Client: The site on this MoaF-like domain-containing protein from Chryseobacterium mixes greasy side chains with hydroxyls and backbone polar groups. How does a binder cover the first kind while making up for the water it strips from the second?

The target sequence is: MNKNLLTLFLIVMASLVSNACTEKPKTEKKQEITNKTNNMVNIRNLIGSTYEWKYKEYTYHITLLSDSMVHWKLIKGDYPGATEETDTYVYSPLDQTKIFISWIEKSGLGISAVLDFETMNLYTHGSQNGSLYVNPGKIKKIK

My starting 69-residue minibinder is: SRTYERPDGSPVDMSDFSLESQARTEELVEKQAAAPDGGGLTDAEREELLTLVHARYKIIVRAVLARQQ

Structure prediction before any mutation:
Amino acid sequence: MNKNLLTLFLIVMASLVSNACTEKPKTEKKQEITNKTNNMVNIRNLIGSTYEWKYKEYTYHITLLSDSMVHWKLIKGDYPGATEETDTYVYSPLDQTKIFISWIEKSGLGISAVLDFETMNLYTHGSQNGSLYVNPGKIKKIK
Amino acid sequence: SRTYERPDGSPVDMSDFSLESQARTEELVEKQAAAPDGGGLTDAEREELLTLVHARYKIIVRAVLARQQ
């Protein structure tokens, strides 16, 4: 069961990256904020900032409160569970423009996401109790 | 042995994630999934699972991203 969730995650990640990133992933975004990432990963510049994570039917505001605590809040979309929460997160730099971040929500929902600051693309994997969803999306700094 | 495949069927190299870590991850995932409301882990177990899952997914994500060069 868990193996199927990871396989689906890889399929969606590869499809979206291939379709969206192979041609133009890095052309337009660099002109808006020149040299915004002048080192490998700058999580410290993200702390205190709020980013919109926008999916097809859901929009969240995500704030990194510290190097270990994230606050997320549902802004758009209909969800029957918690609409806002603060959780412990871990992160890893992937390269100069990408961060991999994960947390587990109190409901047991596991979130793992790639934030691509070159393209402003978002690739999220969520899993809980044998259910899987994979959501491509976009990030945008709002505060 | 546990293997993960890219969408094209090629295997992801998981050698940096030990068999012991894989087994512990599966144990914690099974324990979490057995609870009806999604809780079922202590805070310490949840933090342990978070660390393991993050490390495992990072290897998979890096393998996927390496195809973009």

Consultant: We can compare swaps in the binder, judging each trial against the best design so far, the reference. All structures and binding outcomes here are computed predictions, not measurements.

Client: Is His54 to Ser worth synthesizing for tighter binding?

Consultant: No, it is predicted to bind far worse. His54, on the binder's second helix, lies against target Val90, Tyr91, Phe100, Ile101 and Ser102, and hydrogen-bonds to Ser92 and Ser102. Serine is probably too short to do either job, and the variant has no reliable placement on the target.

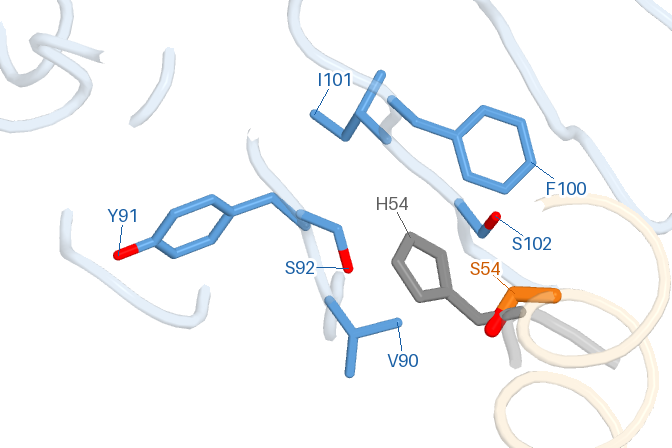
His54 to Ser overlaid on the reference pose, with the old side chain gray, the new one orange, and target residues including Ser92, Phe100 and Ser102 blue. Throughout, dashed lines are the polar contacts of just the one model drawn; a bond that most other predictions lack is treated as absent in the text.

Client: What's the likely effect of Lys58 to Leu?

Consultant: A predicted gain in binding, so this becomes the reference. One helical turn from His54, the lysine touches target Ser92 and Phe100 and hydrogen-bonds to the serine. Leucine gives up that bond but keeps both neighbours. A nonpolar side chain plausibly suits the phenyl ring better and avoids partly burying a charge.

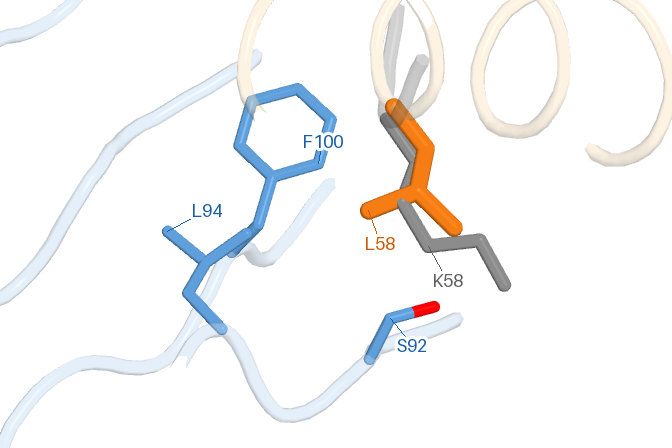
Lys58 to Leu beside target Ser92, Leu94 and Phe100.

Client: With Leu49 to Trp, would you call the binder stronger or weaker?

Consultant: Weaker, by prediction. Leu49, also on the second helix, rests on target Ile104. Tryptophan keeps that contact and reaches target Gly110, but the binder shifts and its Arg46 comes away from Ile104. The bulky ring may disturb more than it adds.

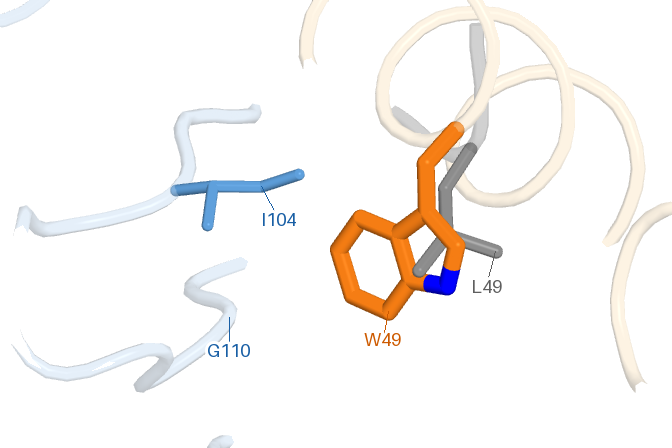
Leu49 to Trp with target Ile104 and Gly110.

Client: Would you expect Arg2 to Lys with Glu5 to Asp to destabilise the complex?

Consultant: No, predicted stability stays about the same. Arg2, in a loop, touches the similarly charged target Lys3, while Glu5, on the first strand, grazes target Leu10. The pose moves and neither replacement holds a lasting contact, suggesting that the old ones contribute little overall.

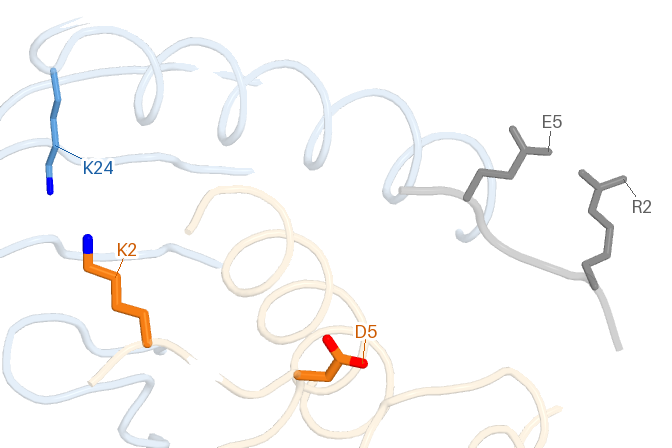
Arg2 to Lys and Glu5 to Asp with target Lys24, the old binder overlaid on the new pose.

Client: Is His54 to Phe with Tyr57 to Ile stronger or weaker than the reference?

Consultant: Far weaker in the prediction, with no dependable bound arrangement. Phenylalanine cannot make histidine's hydrogen bonds, and isoleucine removes a ring that lies against target Phe9, Phe100, Ser112 and His125. This trial cannot divide the blame between them.

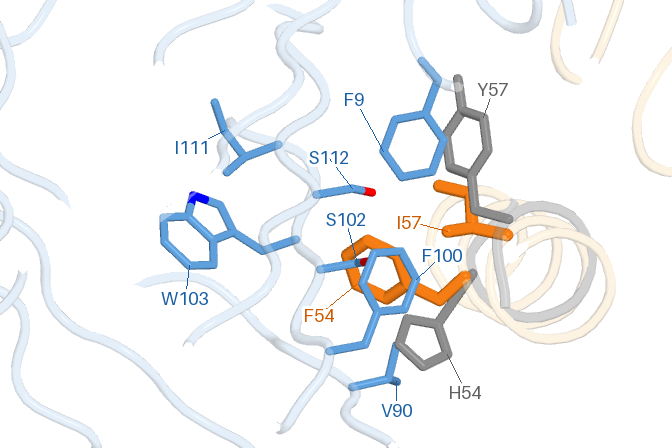
His54 to Phe and Tyr57 to Ile overlaid on the reference pose, near target Phe9, Val90, Phe100 and Ser102.

Client: Does Gly38 to Thr give the target a stronger partner?

Consultant: No, an equivalent one is expected. This loop glycine only brushes target Lys106, Ser107 and Gly108, and threonine finds no steady partner. The binder resettles, bringing its Leu65 against target Lys98 without evident benefit.

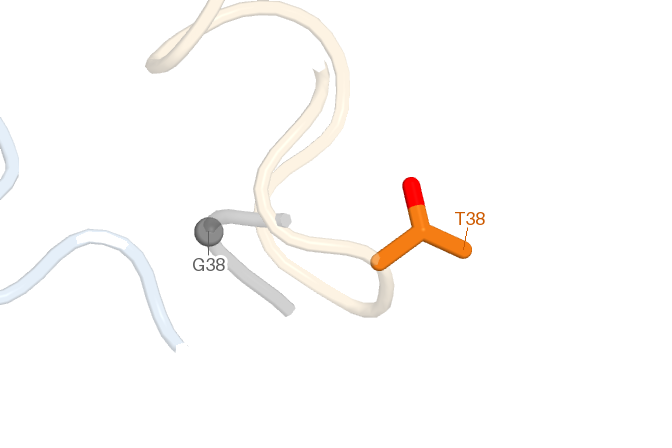
Gly38 to Thr, the old binder overlaid on the new pose, with no target residue near enough to draw.

Client: Is Tyr57 to Trp worth making for tighter binding?

Consultant: Probably not; predicted binding looks unchanged. On the second helix, tryptophan keeps tyrosine's contacts with target Phe9, Phe100 and His125, and trades Ser112 for Leu5. There seems to be room for a larger ring but no reward for it.

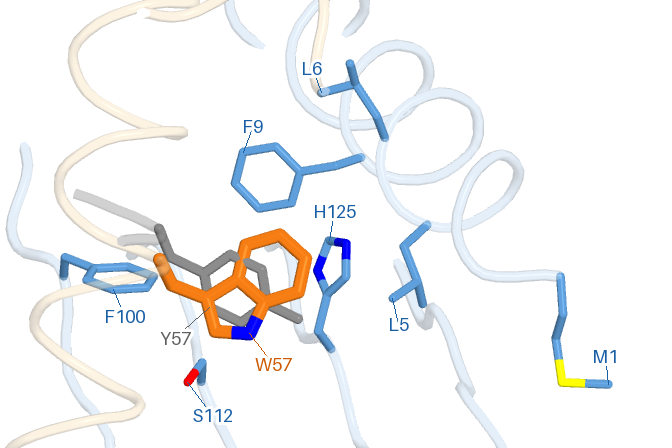
Tyr57 to Trp among target Leu5, Phe9, Phe100, Ser112 and His125.

Client: What's the likely effect of Arg6 to Leu with Leu50 to Ala?

Consultant: A gain in predicted binding, and both join Leu58 in the reference. Position 6, on the first strand, has no lasting target contact before or after. Leu50, on the second helix, touches target Tyr89, Val90, Ser102, Trp103 and Ile104, whereas alanine touches only Trp103.

As the pose shifts, binder Arg46 gains a salt bridge to target Asp87, and binder Tyr4 and Pro7 meet target Val12 and Ile11. Binder Tyr57 and Val61 leave target Phe9 and Met13. The smaller side chain may let the helix settle better, but neither swap is tested alone.

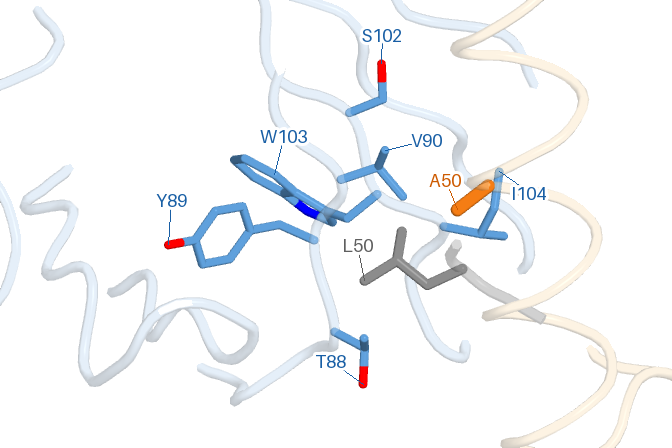
Leu50 to Ala with target Tyr89, Val90, Ser102, Trp103 and Ile104.

Client: If Arg2 to His and Arg62 to Val are made together, is the binder stronger or weaker?

Consultant: Weaker, as modelled. Position 2 has no steady contact either way. Arg62, late in the second helix, hydrogen-bonds to the backbone of target Pro93, while valine merely skims target Leu94. Binder Pro7 moves from target Ile11 to Met40, Pro93 and Leu94. Binder Tyr4 also leaves target Val12, and binder Glu47 loses its hydrogen bond to target Thr88. I suspect the missing backbone bond, though a paired swap cannot establish that.

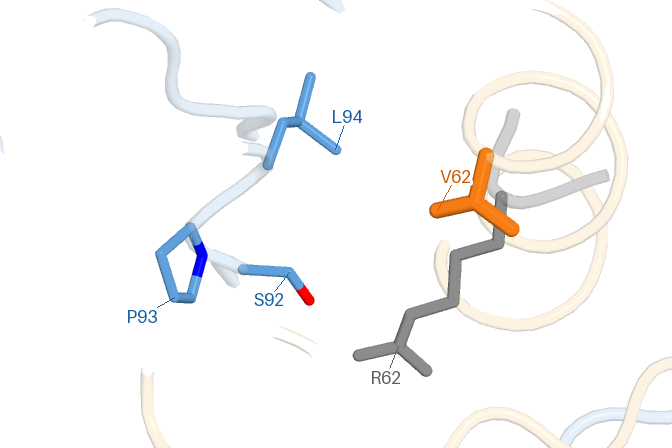
Arg62 to Val near target Ser92, Pro93 and Leu94.

Client: Would Leu49 to Lys destabilise the complex?

Consultant: No, computed stability is much the same. Lysine still leans on target Ile104, presumably through the hydrocarbon part of its side chain. A shift takes binder His54 out of close packing with target Ser92, at no clear cost.

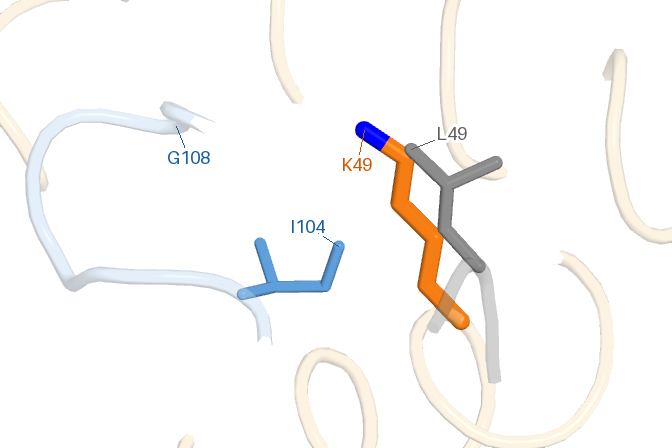
Leu49 to Lys with target Ile104 and Gly108.

Client: Is Arg46 to His stronger or weaker than the reference?

Consultant: It is predicted to be weaker. From early in the second helix, arginine forms the salt bridge to target Asp87, hydrogen-bonds to the backbone of Ile104, and lies along Ile104, Glu105 and Lys106. Histidine only grazes that stretch in a shifted pose. Shorter and mostly uncharged, it probably lacks both the reach and the attraction.

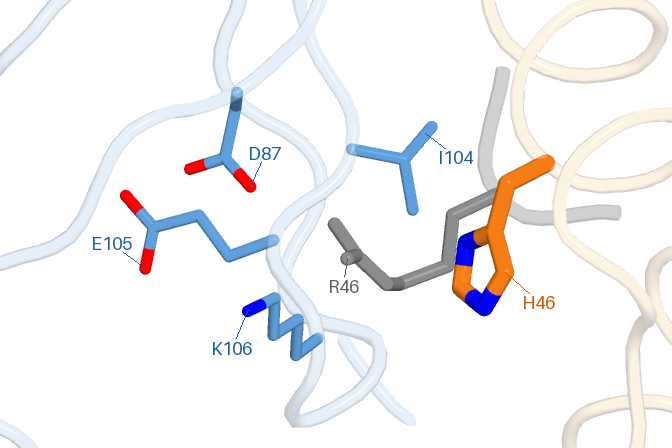
Arg46 to His with target Asp87, Ile104, Glu105 and Lys106.

Client: Can you tell me whether Arg62 to Leu gives the target a stronger partner?

Consultant: No, the prediction is a far weaker one. Leucine cannot donate the hydrogen bond to target Pro93 and hardly reaches target Leu94. Again the binder's Tyr4, Pro7 and Glu47 lose their partners, with Pro7 moving onto target Pro93. This swap isolates position 62, and suggests that arginine's backbone bond helps hold the whole binder in place.

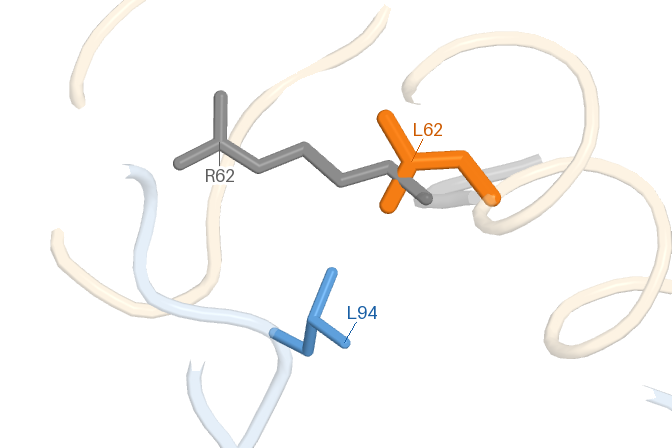
Arg62 to Leu beside target Leu94, the old binder overlaid on the new pose.

Client: Is Ala50 to Thr worth synthesizing?

Consultant: Probably not; modelled binding looks unchanged. Threonine keeps target Trp103, adds Val90, Ser102 and Ile104, and hydrogen-bonds to the Ile104 backbone. Meanwhile the binder shifts, and its Tyr4 and His54 lose packing against target Val12 and Ser92. Local gains may be offset elsewhere.

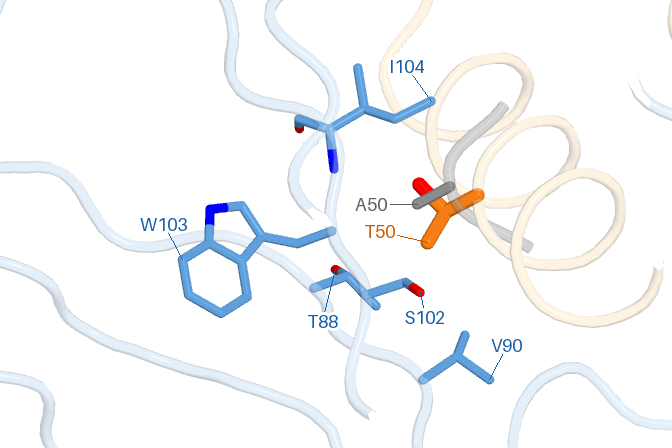
Ala50 to Thr with target Val90, Ser102, Trp103 and Ile104.

Client: What should I expect from Glu26 to Gln with Tyr57 to Asp?

Consultant: No real change in predicted binding. Position 26, on the first helix, has no settled contact in either form. Tyr57 here touches target Val12, Leu16, Phe100 and Ser112; aspartate keeps Phe100 and hydrogen-bonds to Ser112. In the shifted pose, binder Val61 gains target Val114 while binder Tyr4 loses target Val12. The ring at 57 appears dispensable, which points toward position 54 in the earlier paired swap with isoleucine.

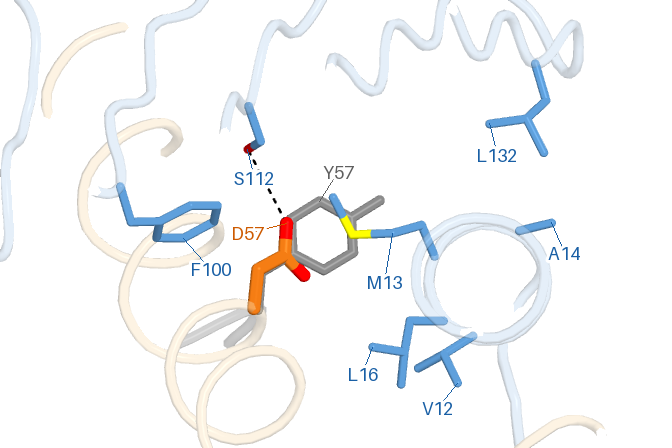
Tyr57 to Asp among target Val12, Leu16, Phe100 and Ser112.

Client: Would you call the His54 to Met variant stronger or weaker?

Consultant: Far weaker, by prediction. Methionine still touches target Val90, Tyr91, Phe100, Ile101 and Ser102, but the hydrogen bonds to Ser92 and Ser102 vanish. The binder moves: its Arg56 meets target Asn19, its Arg62 bonds to target Ser92, and its Glu47 releases target Thr88. Since most of the packing survives, histidine's polar nitrogens probably matter greatly. Covering hydroxyls without offering them a partner is generally costly.

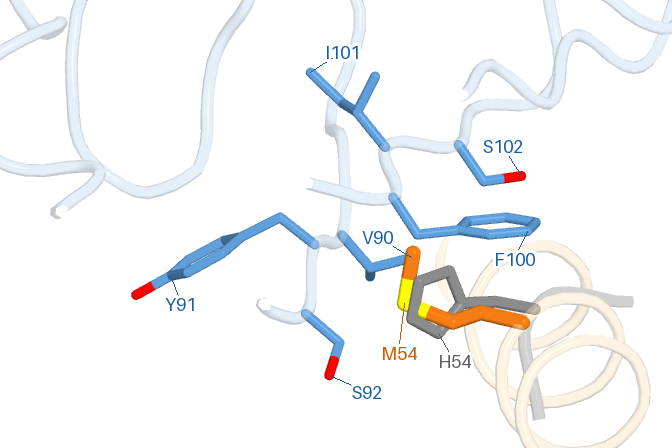
His54 to Met with target Val90, Ser92, Phe100 and Ser102.

Client: Would you expect His54 to Leu to destabilise the complex?

Consultant: Yes, severe destabilisation is predicted, and no trustworthy pose emerges. Leucine offers nothing to the two target serines that histidine engages, which fits the same reasoning.

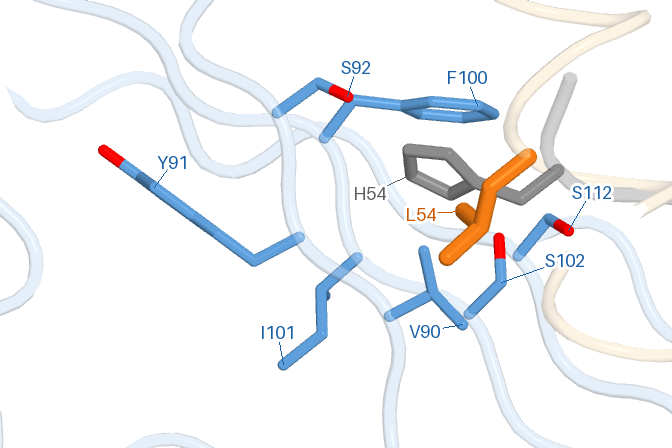
His54 to Leu overlaid on the reference pose, near target Ser92, Phe100, Ser102 and Ser112.

Client: Is His54 to Leu with Gln68 to His stronger or weaker than the reference?

Consultant: Far weaker, as computed. Gln68, at the end of the second helix, only brushes target Asn4 and Leu5. The variant cannot be placed with confidence, so its contacts are unknown, but histidine there evidently does not make up for losing His54.

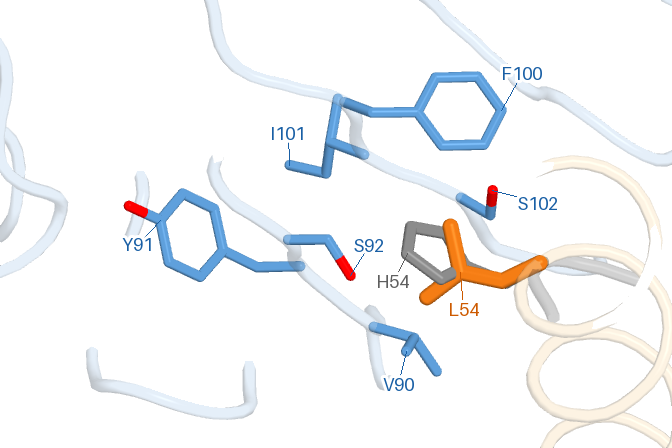
His54 to Leu from the paired swap, overlaid on the reference pose near target Val90, Ser92, Phe100 and Ser102.

Client: Does Leu49 to Ala give the target a stronger partner?

Consultant: No, a comparable one is predicted. Alanine nearly loses touch with target Ile104. As the pose adjusts, binder Tyr4 and Pro7 exchange target Val12 and Ile11 for Leu6 and Leu10, and binder Tyr57 regains target Phe9. Leucine's packing here seems replaceable.

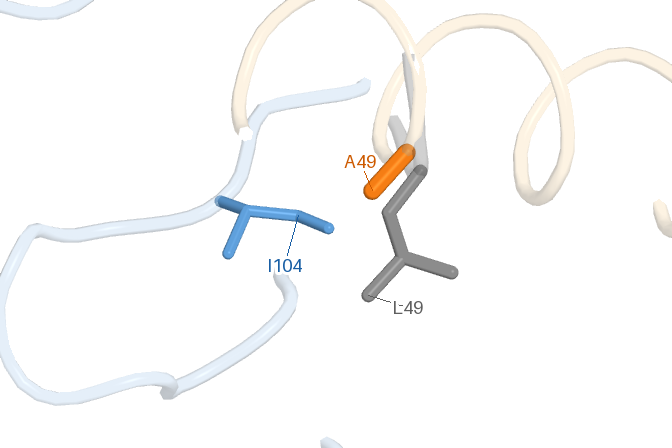
Leu49 to Ala beside target Ile104.

Client: Is Glu5 to Ser with Thr51 to Trp worth making for tighter binding?

Consultant: Probably not; expected binding is about level. Neither residue at position 5 holds onto the target. On the second helix, tryptophan turns threonine's glancing touch on target Val90 into real packing, and binder Val61 gains target Met13. However, the shift costs binder Glu47 its bond to target Thr88 and binder His54 its packing against target Ser92, so the changes may cancel.

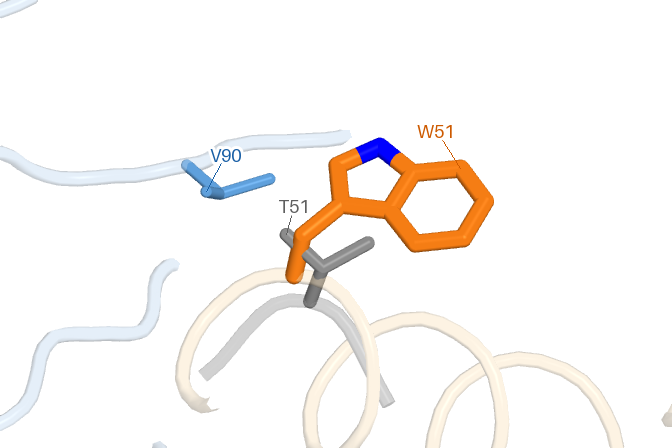
Thr51 to Trp against target Val90.

Client: Which design ranks highest overall?

Consultant: The one carrying Lys58 to Leu, Arg6 to Leu and Leu50 to Ala. It is predicted to bind far better than the start, with a confidently modelled interface.

Its sequence is: SRTYELPDGSPVDMSDFSLESQARTEELVEKQAAAPDGGGLTDAEREELATLVHARYLIIVRAVLARQQ

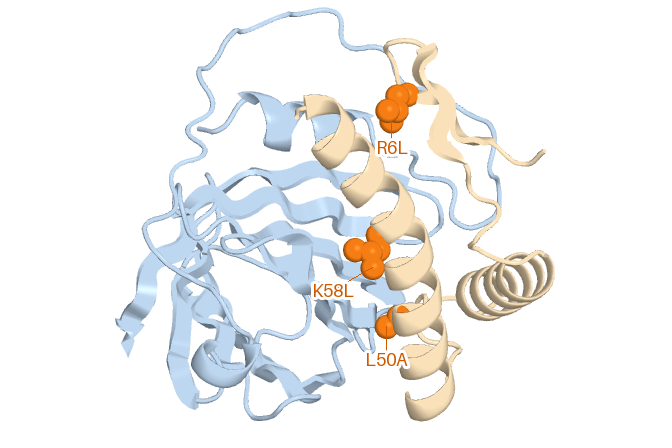
The whole final complex, with the target pale blue, the binder pale orange, and binder Leu6, Ala50 and Leu58 as orange spheres.

Client: So what does this target want from a binder?

Consultant: The predictions favor a helix that combines nonpolar packing with well-placed polar anchors. On the binder, those are His54 for target Ser92 and Ser102, Arg62 for the backbone of target Pro93, and Arg46 for target Asp87 and the Ile104 backbone. Every variant that replaces one of them fares worse.

They also favor leucine over lysine at binder position 58, beside target Phe100, and a small residue at 50, although alanine's gain is seen only together with Leu6. Binder Val61, Val64 and Leu65 cover further greasy target surface, but no swap tests them. Position 57 accepts quite different side chains, and 49 accepts leucine, lysine or alanine. Avoid tryptophan at 49, and avoid trading the polar anchors for hydrophobic side chains, even ones that fill the same space.